# Fitting a nanobody to the helices of ParE

The site on ParE, a bacterial plasmid stabilization protein, posed a mixed chemical problem. Its helices carried aromatic and aliphatic side chains among charges of both signs, so a binder had to cover greasy surface without stranding polar groups. All outcomes here were predicted from modeled complexes, and neither structures nor binding were measured.

Target: MTAYGLSLAAEDDLRGIWRYTYDTWGAEQADKYFDQIEACCDAVGAGRARYKSFSALPDGVQIHRCERHYIVWLVGERPIIIAILHERMDFVQRLKDRF

Starting nanobody: QVQLVESGGGLVQAGGSLRLSCAASGRTYLFYAMGWFRQAQGKEREFVATIRYSGGSTYYTNSVKGRFTISRDDATNTVYLQMNSLKPEDTAIYYCAAEVGDNDSDPTGPTGQAYWGQGTQVTVSS

Computed backbone of the complex, before any changes:
Amino acid sequence: MTAYGLSLAAEDDLRGIWRYTYDTWGAEQADKYFDQIEACCDAVGAGRARYKSFSALPDGVQIHRCERHYIVWLVGERPIIIAILHERMDFVQRLKDRF
Amino acid sequence: QVQLVESGGGLVQAGGSLRLSCAASGRTYLFYAMGWFRQAQGKEREFVATIRYSGGSTYYTNSVKGRFTISRDDATNTVYLQMNSLKPEDTAIYYCAAEVGDNDSDPTGPTGQAYWGQGTQVTVSS
């Protein structure tokens, strides 16, 4: 059991990221990238992630940039990651249906 | 890293039963589905059965429908293949495989599987 949870939508985000990275750069690069993503997620769970809050997002939602993606979570004793979105996405628009 | 470890293979008489296990460890949160493929001597690897993580939907190749049952234990990240009414034609090396991402193609193909086990031998004598 990790120090953070993953929503179903966040799991789908991760599967897409893995598949894209694998298809583009191969298994070794996908594994390296996911080592970084997992380290970021662990930091979120431990309360060590540098985070921002935006006025366009509800209270209790925080974000952190991890490599080429934003990790988005609900604050709490055990944070729940609700999205992992590419840096080029409009994350405010993409998050409207995940609260 | 992901590891898939198969067990439960062996020698069995025709009409008998075996239960294969595949224990998954590592980044199992990436898995869309897990399943079984088999390869008989001199033949290409062929699809046997798959189970999706979301919803638990199952799919089987026609030659095993009604005889084989795939199931999953979420607590242990283990997938099982219960093989009943075994026939000599079921003799093969059985491989566990895990799919990452949605695969809308024919589930009987090996393409799209991101991880594979080492295989376990099943031999059915007449």

Numbering is sequential along each chain, not by an antibody scheme. All substitutions were in the nanobody, and each trial was compared with the best design so far, the incumbent.

## Trial 1

L30→M in CDR1 came with V100→E in CDR3. L30 had packed against target L14, R15, W18 and F34, while V100 touched W18 and made a backbone hydrogen bond to R19. The pair was predicted to leave a weaker binder. No reliable pose emerged; a carboxylate against the indole may have been costly.

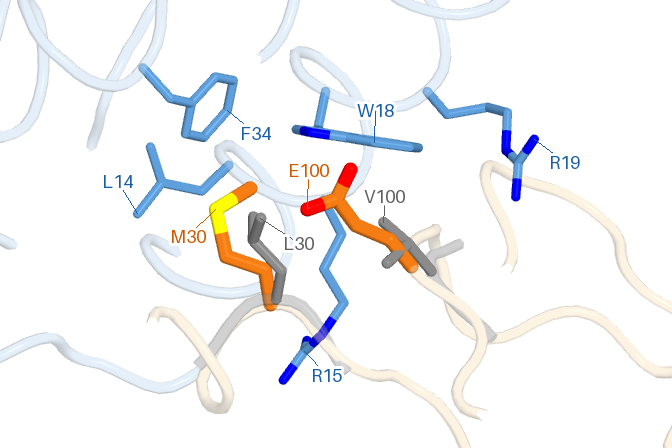
L30→M and V100→E overlaid on the earlier pose near W18 and F34, with old side chains gray, new ones orange and target residues blue. The close-ups each come from a single predicted structure, whose polar contacts are dashed; only those that persist from model to model count as bonds in the text.

## Trial 2

Y29→F, V100→I and Y115→W came next. Y29 had touched target L6, L14 and E38 and hydrogen-bonded to E38 and, through backbone, R15; the other two lay against W18. Together they loosened predicted binding. The pose was uncertain, perhaps from losing the hydroxyl or crowding W18.

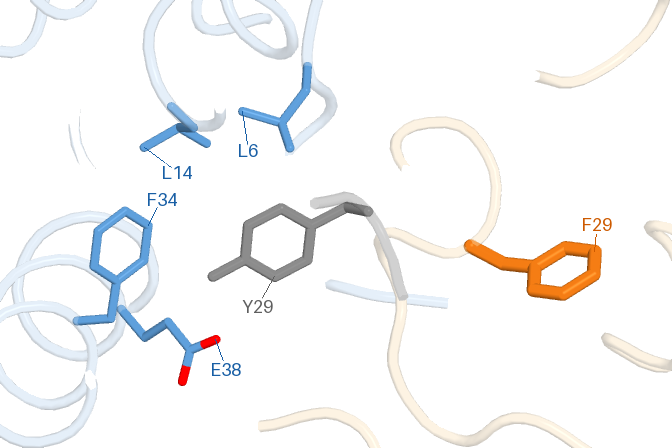
Y29→F overlaid on the earlier pose, with target L14 and E38.

## Trial 3

Y29→Q and V100→Y altered the residues facing target L14 and W18, respectively. They rendered the modeled binder less sticky. It found no convincing placement. Glutamine could still hydrogen-bond, but probably could not replace the ring's packing.

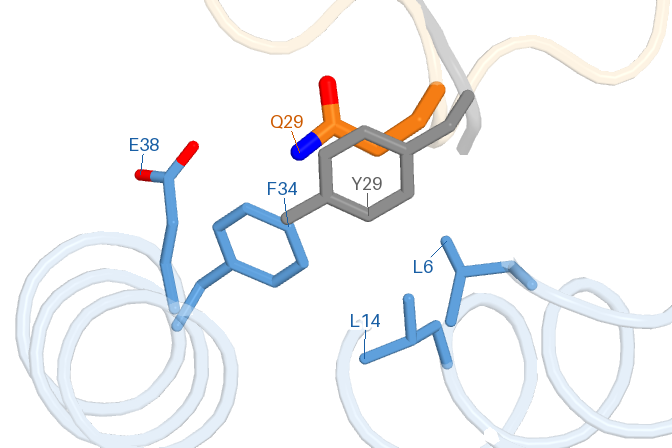
Y29→Q beside target L6, L14, F34 and E38.

## Trial 4

R27→W, Y29→S and F31→E recast CDR1. R27 had formed salt bridges with target D31, D35 and E38, Y29 bonded to E38, and F31 grazed R15. Predicted affinity went down. No dependable pose remained, plausibly because the acidic patch had lost its countercharge.

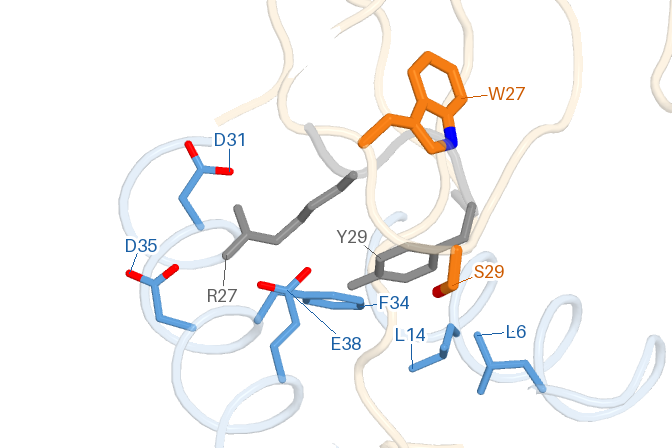
R27→W and Y29→S overlaid on the earlier pose, with target D31, D35 and E38.

## Trial 5

R27→Y and L30→G replaced the salt-bridging arginine and the leucine on target W18 and F34, while Y32→W changed a residue with no steady contact. A weaker binder was predicted. Docking was unresolved, and both charge pairing and nonpolar burial had probably suffered.

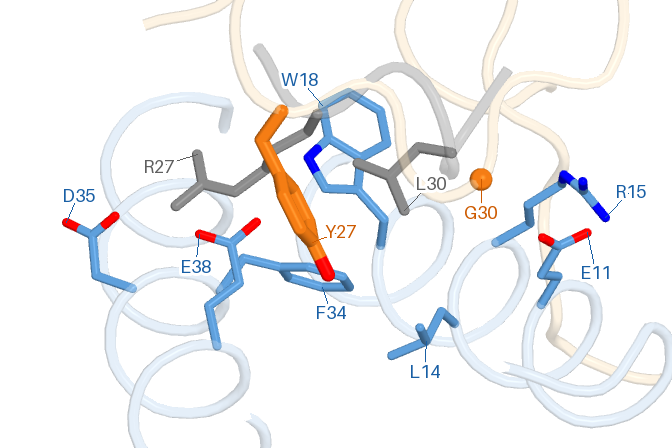
R27→Y and L30→G overlaid on the earlier pose, with target W18, F34 and E38.

## Trial 6

D102→N and A114→V were both in CDR3, where D102 had no lasting contact and A114 touched target W18. They tightened predicted binding and entered the incumbent. N102 made a backbone hydrogen bond to R15, although V114 and Y115 had no firm hold on W18. Removing a charge near target D12 may have helped, but neither substitution was tested alone.

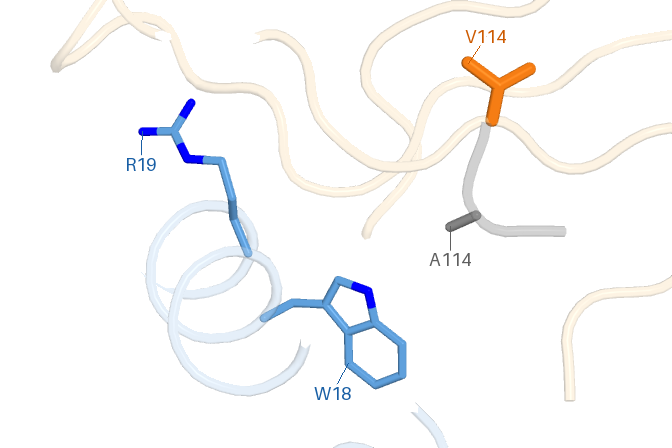
A114→V beside target W18 and R19.

## Trial 7

Y29→S, Y32→N and N103→D followed. In the new incumbent, Y29 lay on target L14, F34 and E38, Y32 on R15, and N103 touched D12 while hydrogen-bonding to R19. The modeled binder became far less sticky. Its pose was unreliable; two rings were gone, and D103 might have repelled D12.

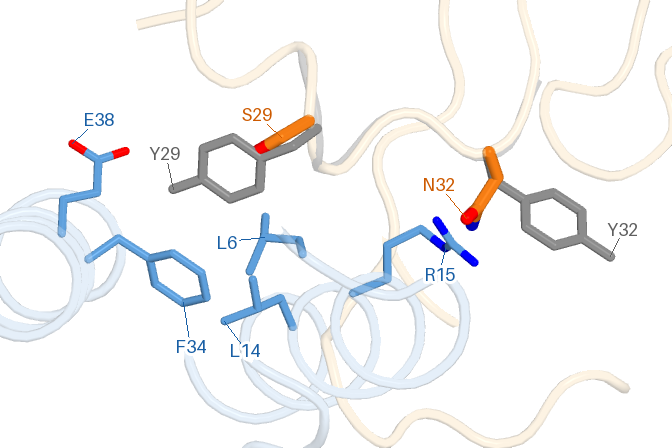
Y29→S and Y32→N overlaid on the earlier pose, with target L14, R15 and E38.

## Trial 8

G101→T and Y115→S changed marginal contacts: G101 had brushed target R15, G16, W18 and R19, and Y115 only W18. Predicted affinity fell sharply. No trustworthy pose resulted, and such light contacts did not explain the loss.

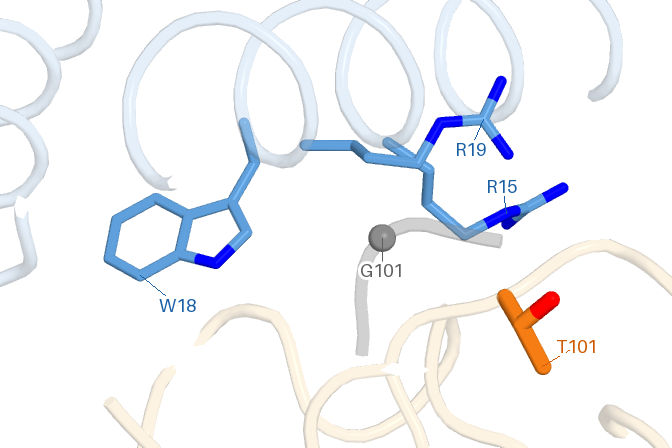
G101→T overlaid on the earlier pose, with target R15, W18 and R19.

## Trial 9

Y29→L joined Y32→N and N103→D, again at the positions facing target E38, R15 and D12, respectively. The swap was predicted to leave a much weaker binder. The pose again failed to settle. Leucine's greasiness was evidently no rescue, though the two substitutions shared with trial 7 could have caused both losses.

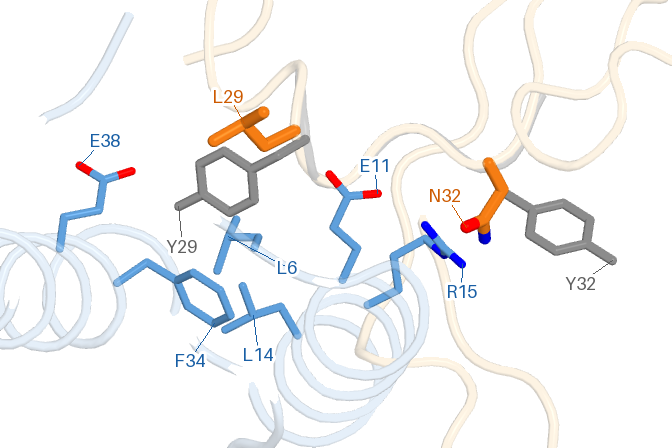
Y29→L and Y32→N overlaid on the earlier pose, with target L14, R15 and F34.

## Trial 10

E99→L, G101→T and Q113→Y were made in CDR3. E99 had no steady partner, G101 skimmed the target around R15, and Q113 rested on Y22. The trio tightened predicted binding and was carried forward. T101 made a backbone hydrogen bond to R15, while L99 and Y113 had no persistent contacts. Elsewhere, N102 met G16, G112 gained a backbone bond to R19, and Y115 regained W18, suggesting that the loop had reseated. Threonine at 101 was thus acceptable in this setting, despite trial 8.

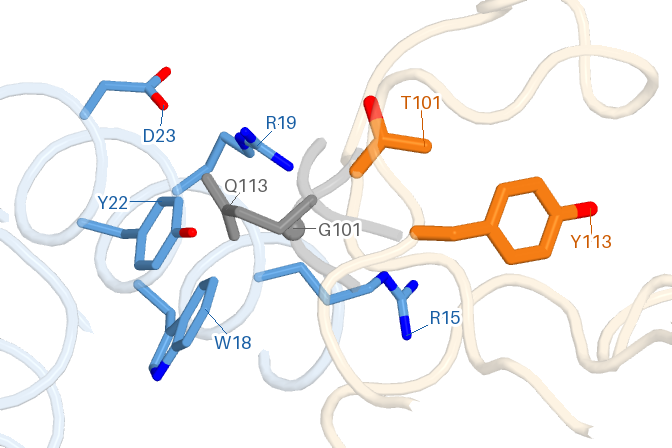
G101→T and Q113→Y beside target R15, R19 and Y22.

## Trial 11

S105→L and G112→N also lay in CDR3. S105 had no stable contact, and G112 held target R19 through a backbone hydrogen bond. The modeled binder became stickier and took over as incumbent. N112 kept that bond and L105 packed on R19, though Y29 slipped off F34. Leucine may have suited the aliphatic stem of the arginine.

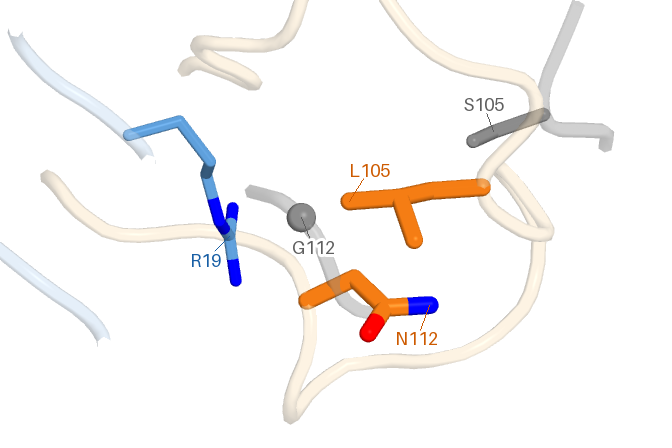
G112→N and S105→L beside target R19.

## Trial 12

Y29→F came with Y32→N and V114→A. Y29 had been hydrogen-bonded to target E38, Y32 grazed R15, and V114 now lay on W18 and Y22. Predicted affinity dropped steeply. F29 packed on L6, E11, L14 and F34 but lost E38, while N32 and A114 kept their predecessors' partners. L30 left W18, and R27 lost its bond to the D31 backbone. The missing hydroxyl may have let CDR1 shift.

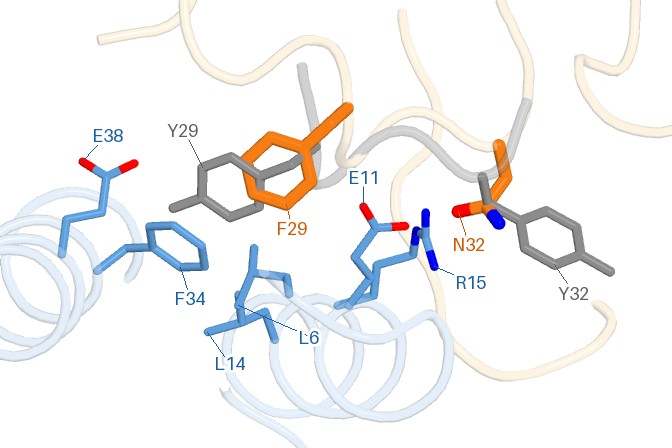
Y29→F and Y32→N beside target L14, R15, F34 and E38.

## Trial 13

Y29→F was combined with T101→G and N112→Y. Y29 had bonded to target E38, T101 now only skimmed R15 and R19, and N112 made the backbone bond to R19. A far weaker binder was predicted. Positions 101 and 112 kept their contacts, but F29 again lost E38. Packing also lapsed between R27 and E38, L30 and L14, and V100 and R15. This again implicated the hydroxyl, without isolating it.

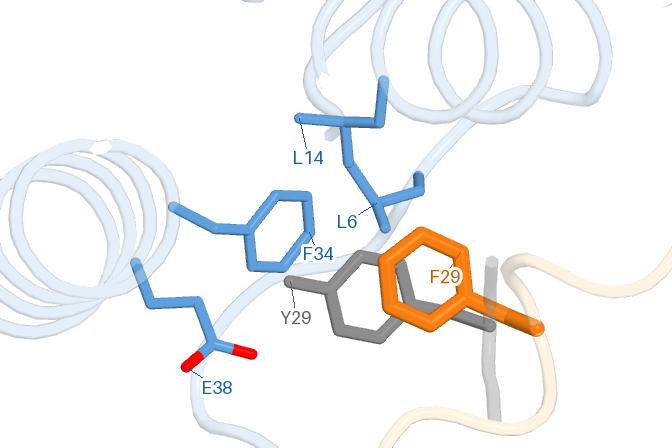
Y29→F beside target L6, L14, F34 and E38.

## Trial 14

N102→D and V114→A restored two starting residues. N102 had packed on target G16, and V114 on W18 and Y22. The reversions greatly loosened predicted binding. D102 had no steady contact and A114 reached only W18. Although T101 gained packing on R19, both V100 and N112 lost their backbone bonds to it, and V100 left R15. As in trial 6, asparagine with valine appeared to seat CDR3 better.

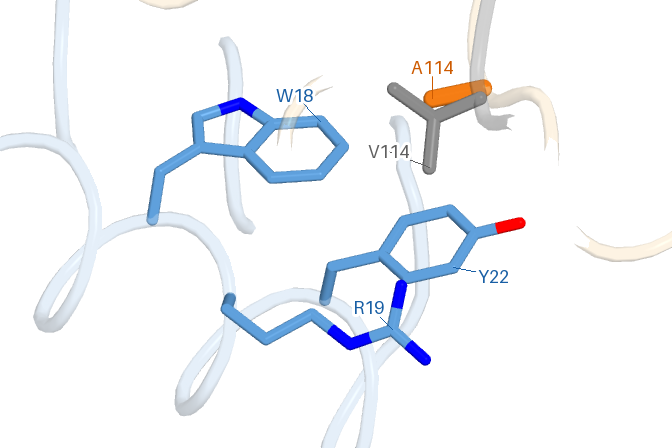
V114→A beside target W18, R19 and Y22.

## Trial 15

V100→E and T101→E put acids where V100 had packed on target R15 and W18 and T101 had brushed R15 and R19. They rendered the modeled binder much less sticky. No credible pose formed. Nearby arginines apparently could not repay the cost of burying charge beside W18.

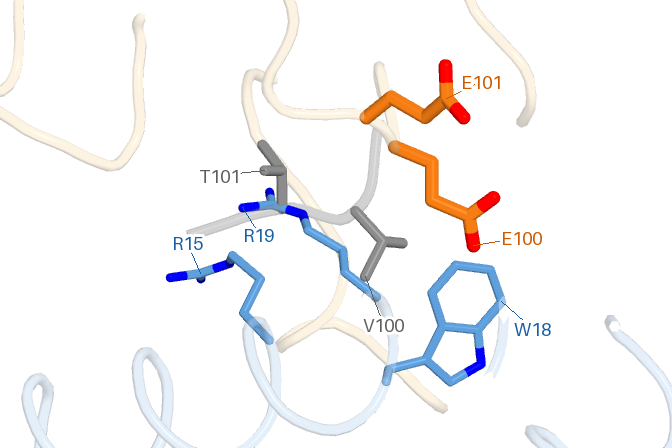
V100→E and T101→E beside target R15, W18 and R19.

## Trial 16

F31→L, G55→D and Y115→S spanned all three CDRs. F31 had grazed target R15, G55 had no steady contact, and Y115 packed on W18. Predicted affinity went up, and all three were kept. L31 still grazed R15, and neither D55 nor S115 engaged the target steadily. Framework Q1 gained a backbone bond to D31 as R27 lost its bond to that residue's backbone, and Y29 traded L6 for F34. These shifts did not clearly explain the gain, but the ring at 115 was dispensable here.

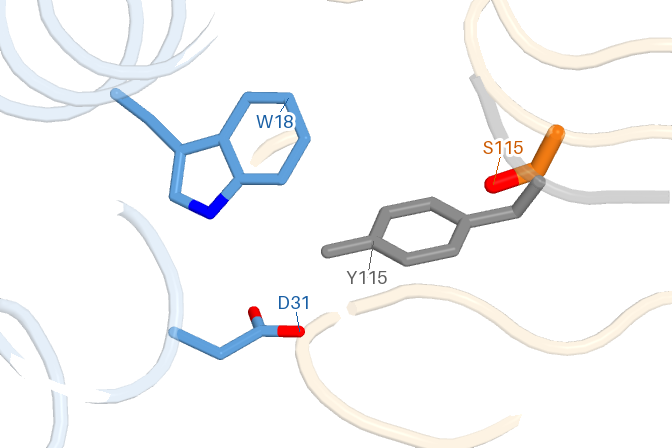
Y115→S with target W18 and D31.

## What the predictions favor on ParE

The design from trial 16 was the best overall, with a confidently modeled interface and far better predicted binding than the start. It carried F31→L, G55→D, E99→L, G101→T, D102→N, S105→L, G112→N, Q113→Y, A114→V and Y115→S.

Final nanobody: QVQLVESGGGLVQAGGSLRLSCAASGRTYLLYAMGWFRQAQGKEREFVATIRYSDGSTYYTNSVKGRFTISRDDATNTVYLQMNSLKPEDTAIYYCAALVTNNDLDPTGPTNYVSWGQGTQVTVSS

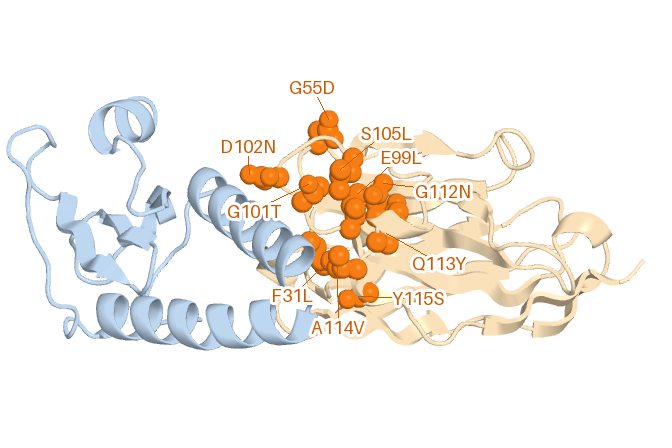
The final complex, with the target pale blue, the binder pale orange and side chains that differ from the start as orange spheres.

In CDR1, the predictions favored a cation, R27, against target D31, D35 and E38; a tyrosine at 29, whose ring covered L14 and F34 while it hydrogen-bonded to E38; and a leucine at 30 among L14, R15, W18 and F34.

In CDR3, they favored compact nonpolar valines, at 100 against target R15 and W18 and at 114 against W18 and Y22, with neutral N102 beside D12 and G16. R19 was held by backbone hydrogen bonds from positions 100 and 112, so loop shape probably mattered as much as side-chain identity.

Every variant that replaced R27, Y29, L30 or V100 was predicted to bind worse, as were those introducing acids at 100 to 103, despite the neighboring target arginines. Substitutions always came in groups, so these preferences remained inferences. The modeled results argued for leaving those anchors alone, keeping negative charge off that stretch of CDR3, and varying the positions around them.